Designing a minibinder against muconolactone delta-isomerase

How can a small helical protein cover nonpolar side chains while also satisfying polar backbone groups next to them? This site on bacterial muconolactone delta-isomerase poses both problems, with a helical patch of nonpolar and charged residues beside a strand.

The target sequence is: MRYLMQVRIPSEAGNRALRDPQFGERMAGLLADIKAEAAYFSTLDGQRGAYIVVQFDDASAMPRLAEPFFLWLNADVTFLPVMRPEDLGAATPSIRAAVQQWGQT

The 93-residue starting binder is: SDAILDENIDFENLTEGQFFQLLSAYFNAILQFKRVTEDPSYSDEDKEKAVQRLRRVASFLEKVSEKTKDEEVRRAFLSMANKLRRIISEYES

Co-folded model of the target and the binder:
């Protein structure tokens, strides 16, 4: 199952990261270790942030994915389940059924 | 997406948004390369596309590092570009 990890980095940790010449290498290693599908750096709630696409099926994977960001960056981490267009397409029969049963005519 | 690599930009004065786009392009190029080289189901064409993406990002980082007046940005981008050049060299050896 695919999730969007939202990582919010506190200003102090983000400031240290900007001055750390090893940040790029450490982040690349971390993203590889968690098997990230993609990573996007931006802002999140007015702080530095990352949006990381990951896949897992069992909730026991969540510490493996989140703890590096907690421990290294003192970050806040959330997981949002997401769909690709194919996943949404696969839901078409159930959506149509819901429209028939609950939709107003 | 690597859209930043095709834009006509001011290499001396990247915006914060352009900086984040370049950082994202860097990490996603590395992630794509690792994925296509570690999974034997990917074709030689897929691997070559991933290597070309690494080259484009490395060249862009080098160009920004040449134009920037900020010493810390110069060092960081050269370090990142050198990482990509090492990955490419090891793959092609």
């Amino acid at each position: 199952m695919r999730y969007l990890m939202q990582v919010r980095i506190p200003s102090e940790a983000g400031n240290r990261a900007l001055r750390d010449p090893q940040f790029g290498e450490r982040m690349a290693g971390l993203l590889a270790d968690i098997k990230a599908e993609a990573a996007y750096f931006s802002t999140l709630d007015g702080q530095r942030g990352a949006y990381i696409v990951v896949q897992f099926d069992d909730a026991s994977a969540m510490p493996r994915l989140a703890e590096p960001f907690f421990l290294w960056l003192n970050a806040d981490v959330t997981f949002l389940p997401v769909m690709r267009p194919e996943d949404l397409g696969a839901a078409t029969p159930s959506i149509r059924a819901a429209v028939q049963q609950w939709g107003q005519t | 997406s690597d859209a930043i690599l095709d834009e006509n930009i001011d290499f001396e004065n990247l915006t914060e948004g352009q900086f984040f786009q370049l950082l994202s392009a860097y990490f996603n190029a590395i992630l794509q390369f690792k994925r296509v080289t570690e999974d034997p189901s990917y074709s030689d064409e897929d691997k070559e596309k991933a290597v070309q993406r690494l080259r484009r990002v490395a060249s862009f980082l080098e160009k920004v590092s040449e134009k920037t007046k900020d010493e810390e940005v110069r060092r960081a981008f050269l370090s990142m570009a050198n990482k990509l050049r090492r990955i490419i060299s090891e793959y092609e050896s």

The binder's first helix lays Phe20, Leu23 and Phe27 against target Phe41, while its Ser24, Asn28 and Arg35 hydrogen-bond to the strand's backbone. All structures and effects on binding here come from computed models of the complex, with nothing measured.

What does F20S/S24V/Y26L do to the starting design? Computed binding goes down, and the mutant cannot be placed reliably. Binder Phe20 covered target Phe41, Ser42 and Thr43, Ser24 bonded to the Phe41 backbone, and Tyr26 grazed Gly24. Losing the Phe20 ring or the Ser24 hydroxyl could each be costly.

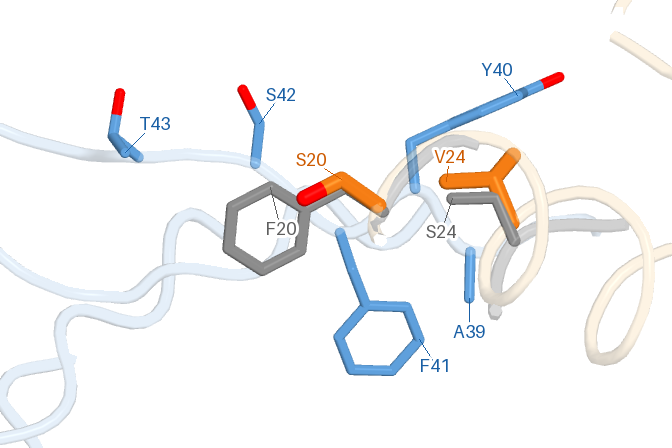
F20S/S24V, overlaid on the earlier pose near target Tyr40 to Thr43, with old side chains gray, new ones orange and target residues blue. Here and below, any dashes link polar atoms that lie close in one sampled model; the discussion ignores those that don't recur across predictions.

How does L31F fare? It scores below the start. Binder Leu31 nestled against target Leu31, Ala36 and Ala38, where a rigid ring may fit poorly, though the mutant's position is too uncertain to tell.

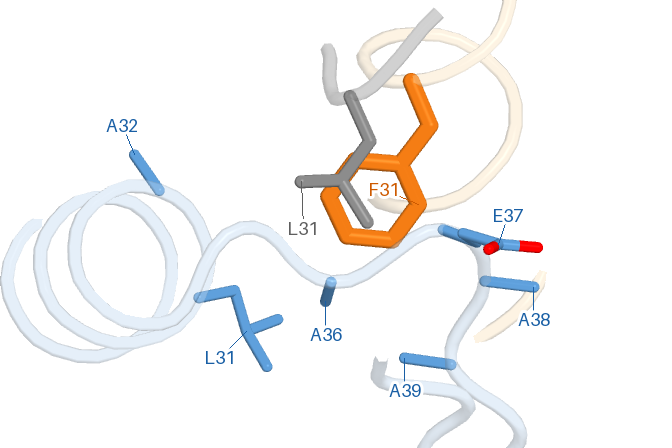
L31F beside target Leu31, Ala36 and Ala38.

What follows from S24M/F27M? The mutant is predicted to bind worse than the start and has no dependable placement. Methionine lacks the hydroxyl that binder Ser24 offered the strand, and the ring that Phe27 spread between the target helix and Phe41. Either swap could be responsible.

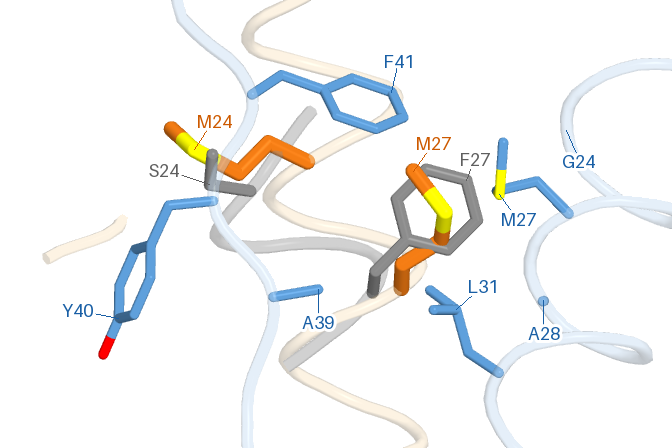
S24M/F27M near target Met27, Tyr40 and Phe41.

What about a smaller side chain, with L31V? Computed binding falls relative to the start, leaving the pose uncertain. Valine may not span target Leu31, Ala36 and Ala38 as leucine did. Since phenylalanine also loses, shape seems to matter here as well as hydrophobicity.

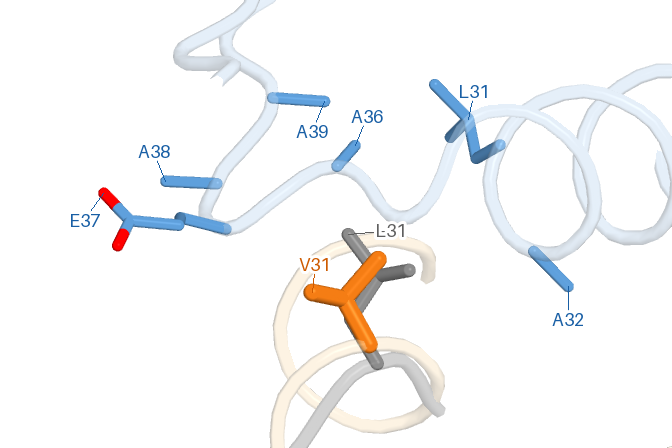
L31V facing target Leu31, Ala36 and Ala38.

Where does F27Y/L31T rank? It scores below the start, without a trustworthy pose. Both original binder residues touched target Leu31, and both swaps bring a hydroxyl to this nonpolar patch. Burying an unpaired hydroxyl is one possible penalty.

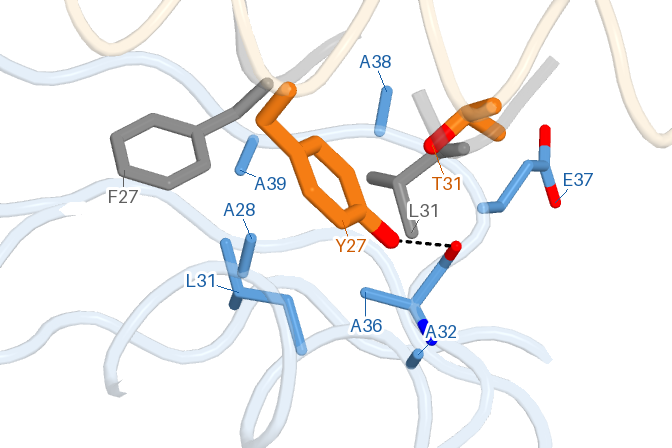
F27Y/L31T near target Ala28, Leu31 and Ala38.

What is the effect of Y26F/E72D/A76L? Computed binding goes up sharply, making this the best design so far, and all three swaps carry forward. Binder Phe26 rests on target Gly24, which tyrosine only brushed. On the binder's third helix, Asp72 meets target Arg19 more fully than glutamate did, and Leu76 reaches target Phe23 where alanine had no lasting contact. Binder Phe27 also picks up Phe23. The broader footprint probably helps, but no single swap can be credited.

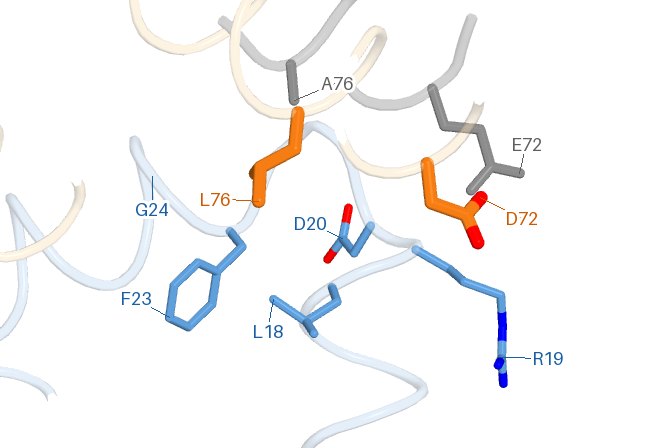
E72D/A76L beside target Arg19 and Phe23.

How does this new design respond to N28F? It is predicted to bind far worse, and its placement becomes unreliable. Binder Asn28 hydrogen-bonded to the backbone of target Ala39. A phenyl ring cannot make that bond and may also crowd the strand.

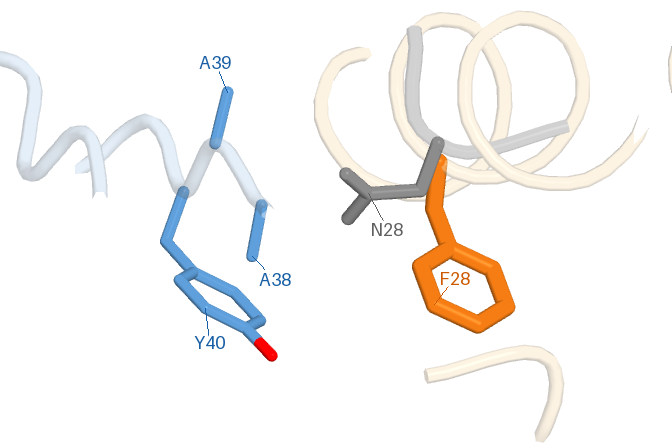
N28F next to target Ala38, Ala39 and Tyr40.

Does moving a methyl branch, with L23I, matter? The mutant scores below the best design so far. Ile23 still touches target Phe41, but the binder's third helix loses contacts: Leu76 with target Phe23, Ser79 with Pro21, and the Lys83 salt bridge with Glu25. Branching nearer the backbone may shift how the binder sits.

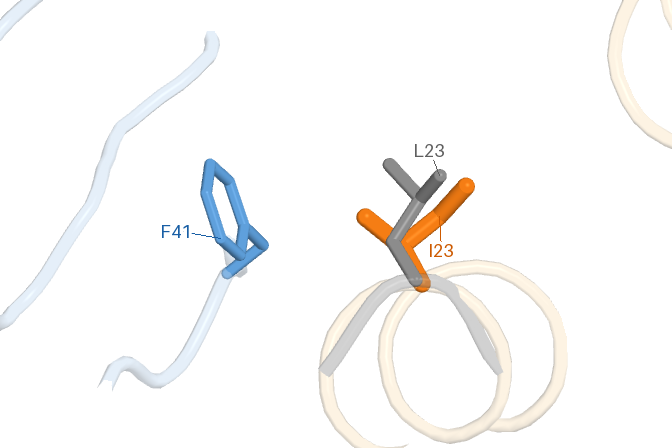
L23I against target Phe41.

What happens with F20L/S24V/L31Y? Computed binding drops steeply, and no reliable arrangement emerges. Binder Phe20 had covered target Phe41 to Thr43 and Arg48, Ser24 had bonded to the strand, and Leu31 had fitted against Ala36 and Ala38. Altering all three plausibly unsettles the first helix along its length.

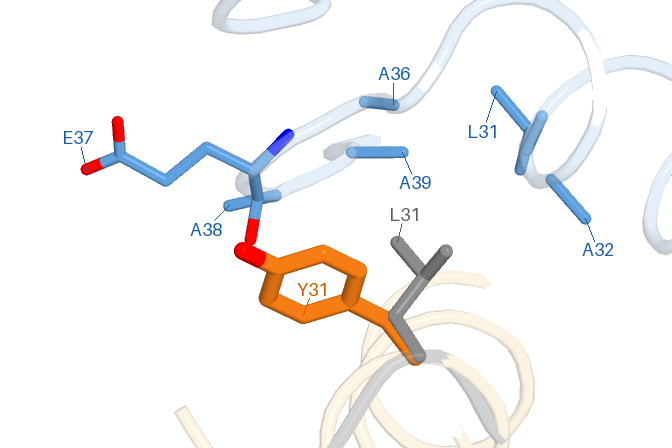
L31Y, overlaid on the earlier pose, near target Leu31, Ala36 and Ala38.

What does K83L, on the third helix, do? It scores above the best design so far and is kept. Binder Lys83 both lay against target Glu25 and formed a salt bridge with it, whereas leucine retains only the packing. An exposed salt bridge often contributes little because water competes for both charges, which may explain why this one is dispensable.

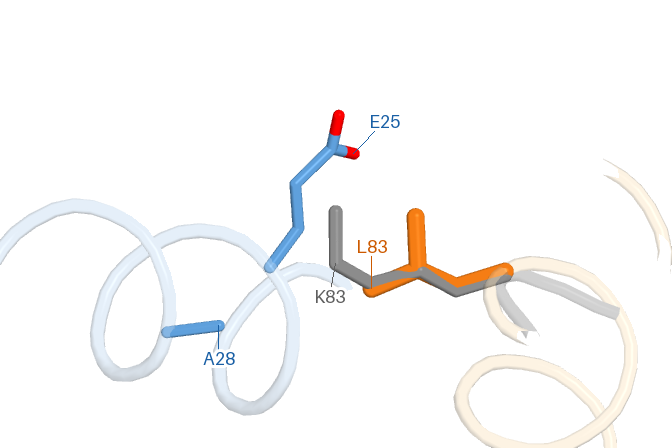
K83L beside target Glu25 and Ala28.

How does E16S/F20A/R55K compare? It is predicted to bind worse. Binder Ala20 still touches target Phe41 but no longer reaches Ser42, and Ser16 gives up the faint contact glutamate had with Thr43. Position 55, on the second helix, has no consistent target contact either way. The missing ring is the likeliest cause, though it is not tested alone.

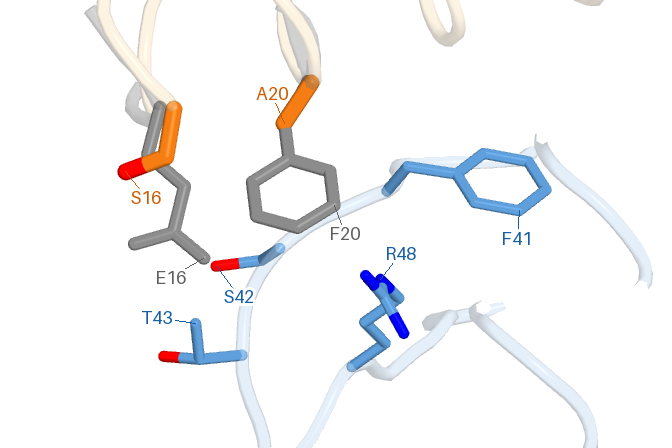
E16S/F20A near target Phe41, Ser42 and Thr43.

Which way does L76M/L83N move computed binding? It goes far down. Binder Met76 lies against target Leu18 instead of Phe23, and Asn83 only skims Glu25. Binder Phe27 also loses target Phe23, and Asp72 loses Arg19. Together these changes suggest a loosened third helix.

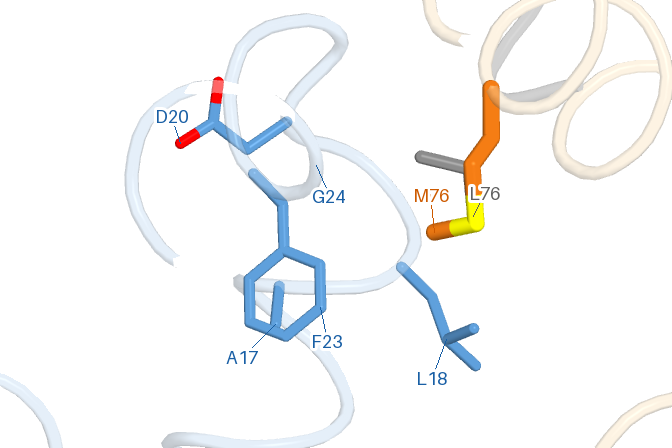
L76M near target Leu18 and Phe23.

And F27Y/L76M/L83F? This mutant scores far below the best design so far. Binder Tyr27 gains a hydrogen bond to the target Gly24 backbone, and Phe83 touches Ala28 as well as Glu25. However, positions 27 and 76 both leave target Phe23, with Met76 again turning to Leu18. The new contacts apparently do not make up for the disruption.

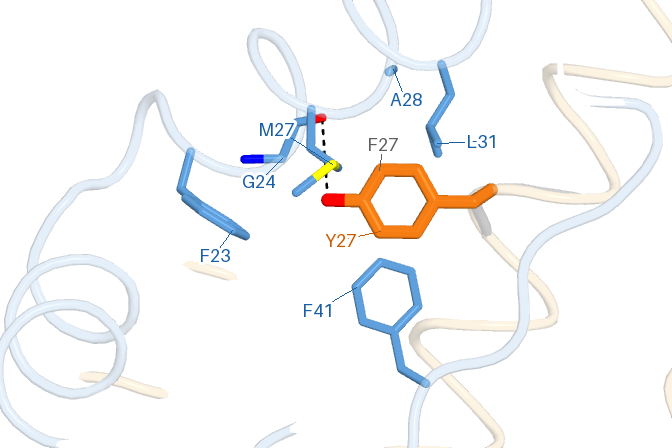
F27Y among target Phe23, Gly24 and Phe41.

What comes of N28D/L83P? Predicted binding is far worse, with no credible pose. Aspartate lacks the amide donor that binder Asn28 can offer the target Ala39 backbone. Proline replaces the leucine that lay on target Glu25 and tends to break helices. Either might be enough.

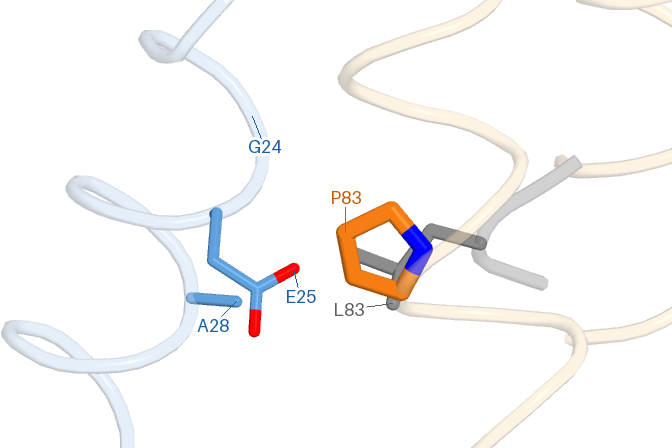
L83P near target Gly24, Glu25 and Ala28.

How does F26V/F27I score? It falls far below the best design so far. Binder Val26 loses hold of target Gly24, while Ile27 keeps Met27, Ala28, Leu31 and Phe41 but drops Phe23 and Gly24. Binder Met80 now meets Gly24, and Asp72 parts from target Arg19. Glycine leaves the backbone open to a flat ring, so losing Phe26 may matter.

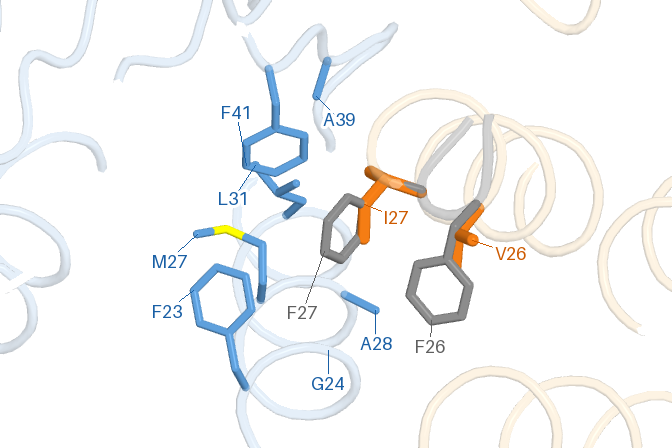
F26V/F27I near target Gly24, Ala28 and Phe41.

What results from F27V/D72H? Computed binding goes up, and both swaps join the best design so far. Binder Val27 keeps target Ala28, Leu31 and Phe41 while releasing Phe23, Gly24 and Met27, and His72 rests on Arg19 as aspartate did. Elsewhere, binder Phe26 gains target Ala28, binder Leu31 gains Ala32, and binder Arg75 gains Pro21. The smaller valine may let its neighbors settle closer, although histidine could also account for the gain.

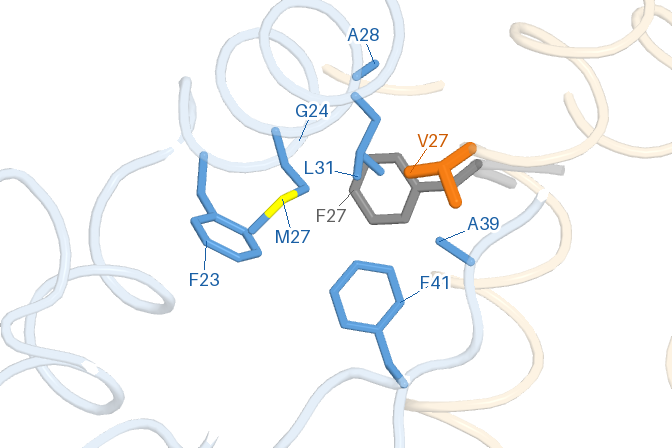
F27V facing target Ala28, Leu31 and Phe41.

Does F19L make a difference? Computed binding stays about level, so the swap is not kept. Binder Leu19 only grazes target Leu18, where phenylalanine sat firmly, and Leu76 loses target Phe23. A new salt bridge from binder Glu16 to target Arg48 may offset these losses.

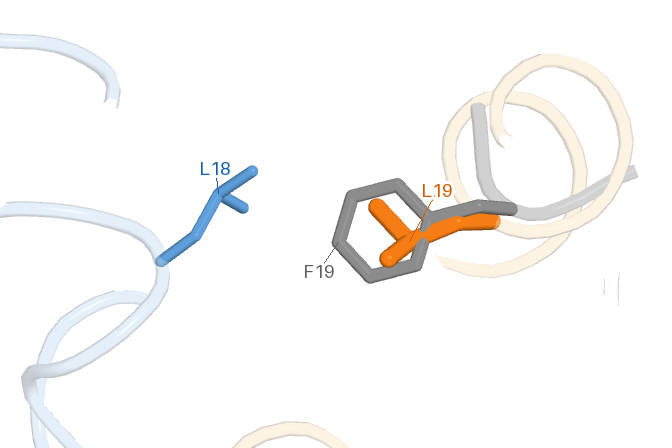
F19L beside target Leu18.

Where does F19I/N28L/L31F land? It scores far below the best design so far. Binder Phe31 keeps leucine's partners, Ile19 hardly reaches target Leu18, and Leu28 touches Ala39 and Phe41 without the former backbone hydrogen bond. Binder Ser24 and Val27 gain packing, but Ser24 loses its own backbone bond, Phe20 leaves target Ser42, and Leu23 leaves Phe41. Nonpolar contact seems a poor substitute for hydrogen bonds to the strand.

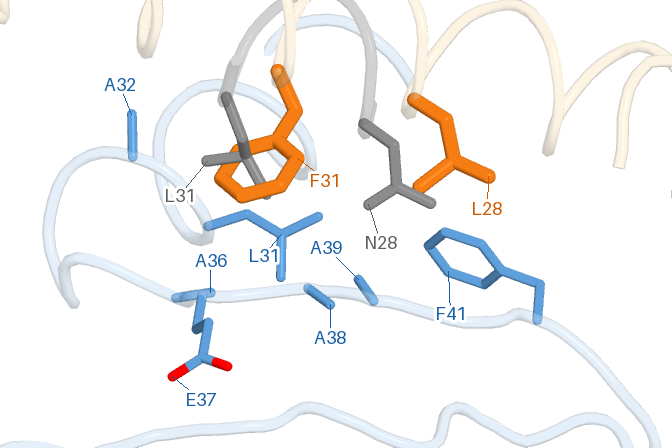
N28L/L31F near target Leu31, Ala38, Ala39 and Phe41.

The best design overall carries Y26F/F27V/E72H/A76L/K83L. It scores far above the start and has a confidently predicted interface.

Its sequence is: SDAILDENIDFENLTEGQFFQLLSAFVNAILQFKRVTEDPSYSDEDKEKAVQRLRRVASFLEKVSEKTKDEHVRRLFLSMANLLRRIISEYES

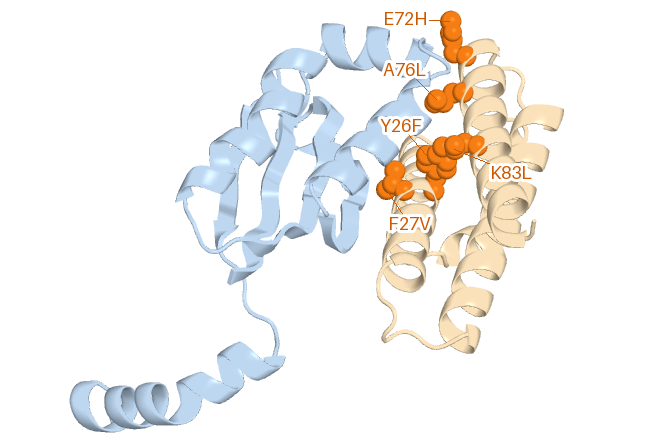
The whole final complex, with the target pale blue, the binder pale orange and side chains that differ from the start as orange spheres.

Along the target strand, the predictions favor small polar side chains on the binder's first helix: Ser24 and Asn28, which join Arg35 in hydrogen-bonding to the backbone. Around these they favor binder Phe20 and Leu23 on target Phe41, and a leucine at position 31 against target Leu31, Ala32, Ala36 and Ala38. Over the target's helical patch, the preferred binder has Phe26 on Gly24 and a nonpolar residue at 27, where valine suffices when paired with His72. Its third helix widens the interface, placing His72 on target Arg19, Leu76 on Phe23 and Leu83 on Glu25.

The predictions disfavor phenylalanine at binder position 28, phenylalanine or valine at 31, and isoleucine at 23. Less directly, combined swaps argue against shrinking Phe20 or Phe26, replacing Ser24, or introducing Tyr27, Met76 or Pro83.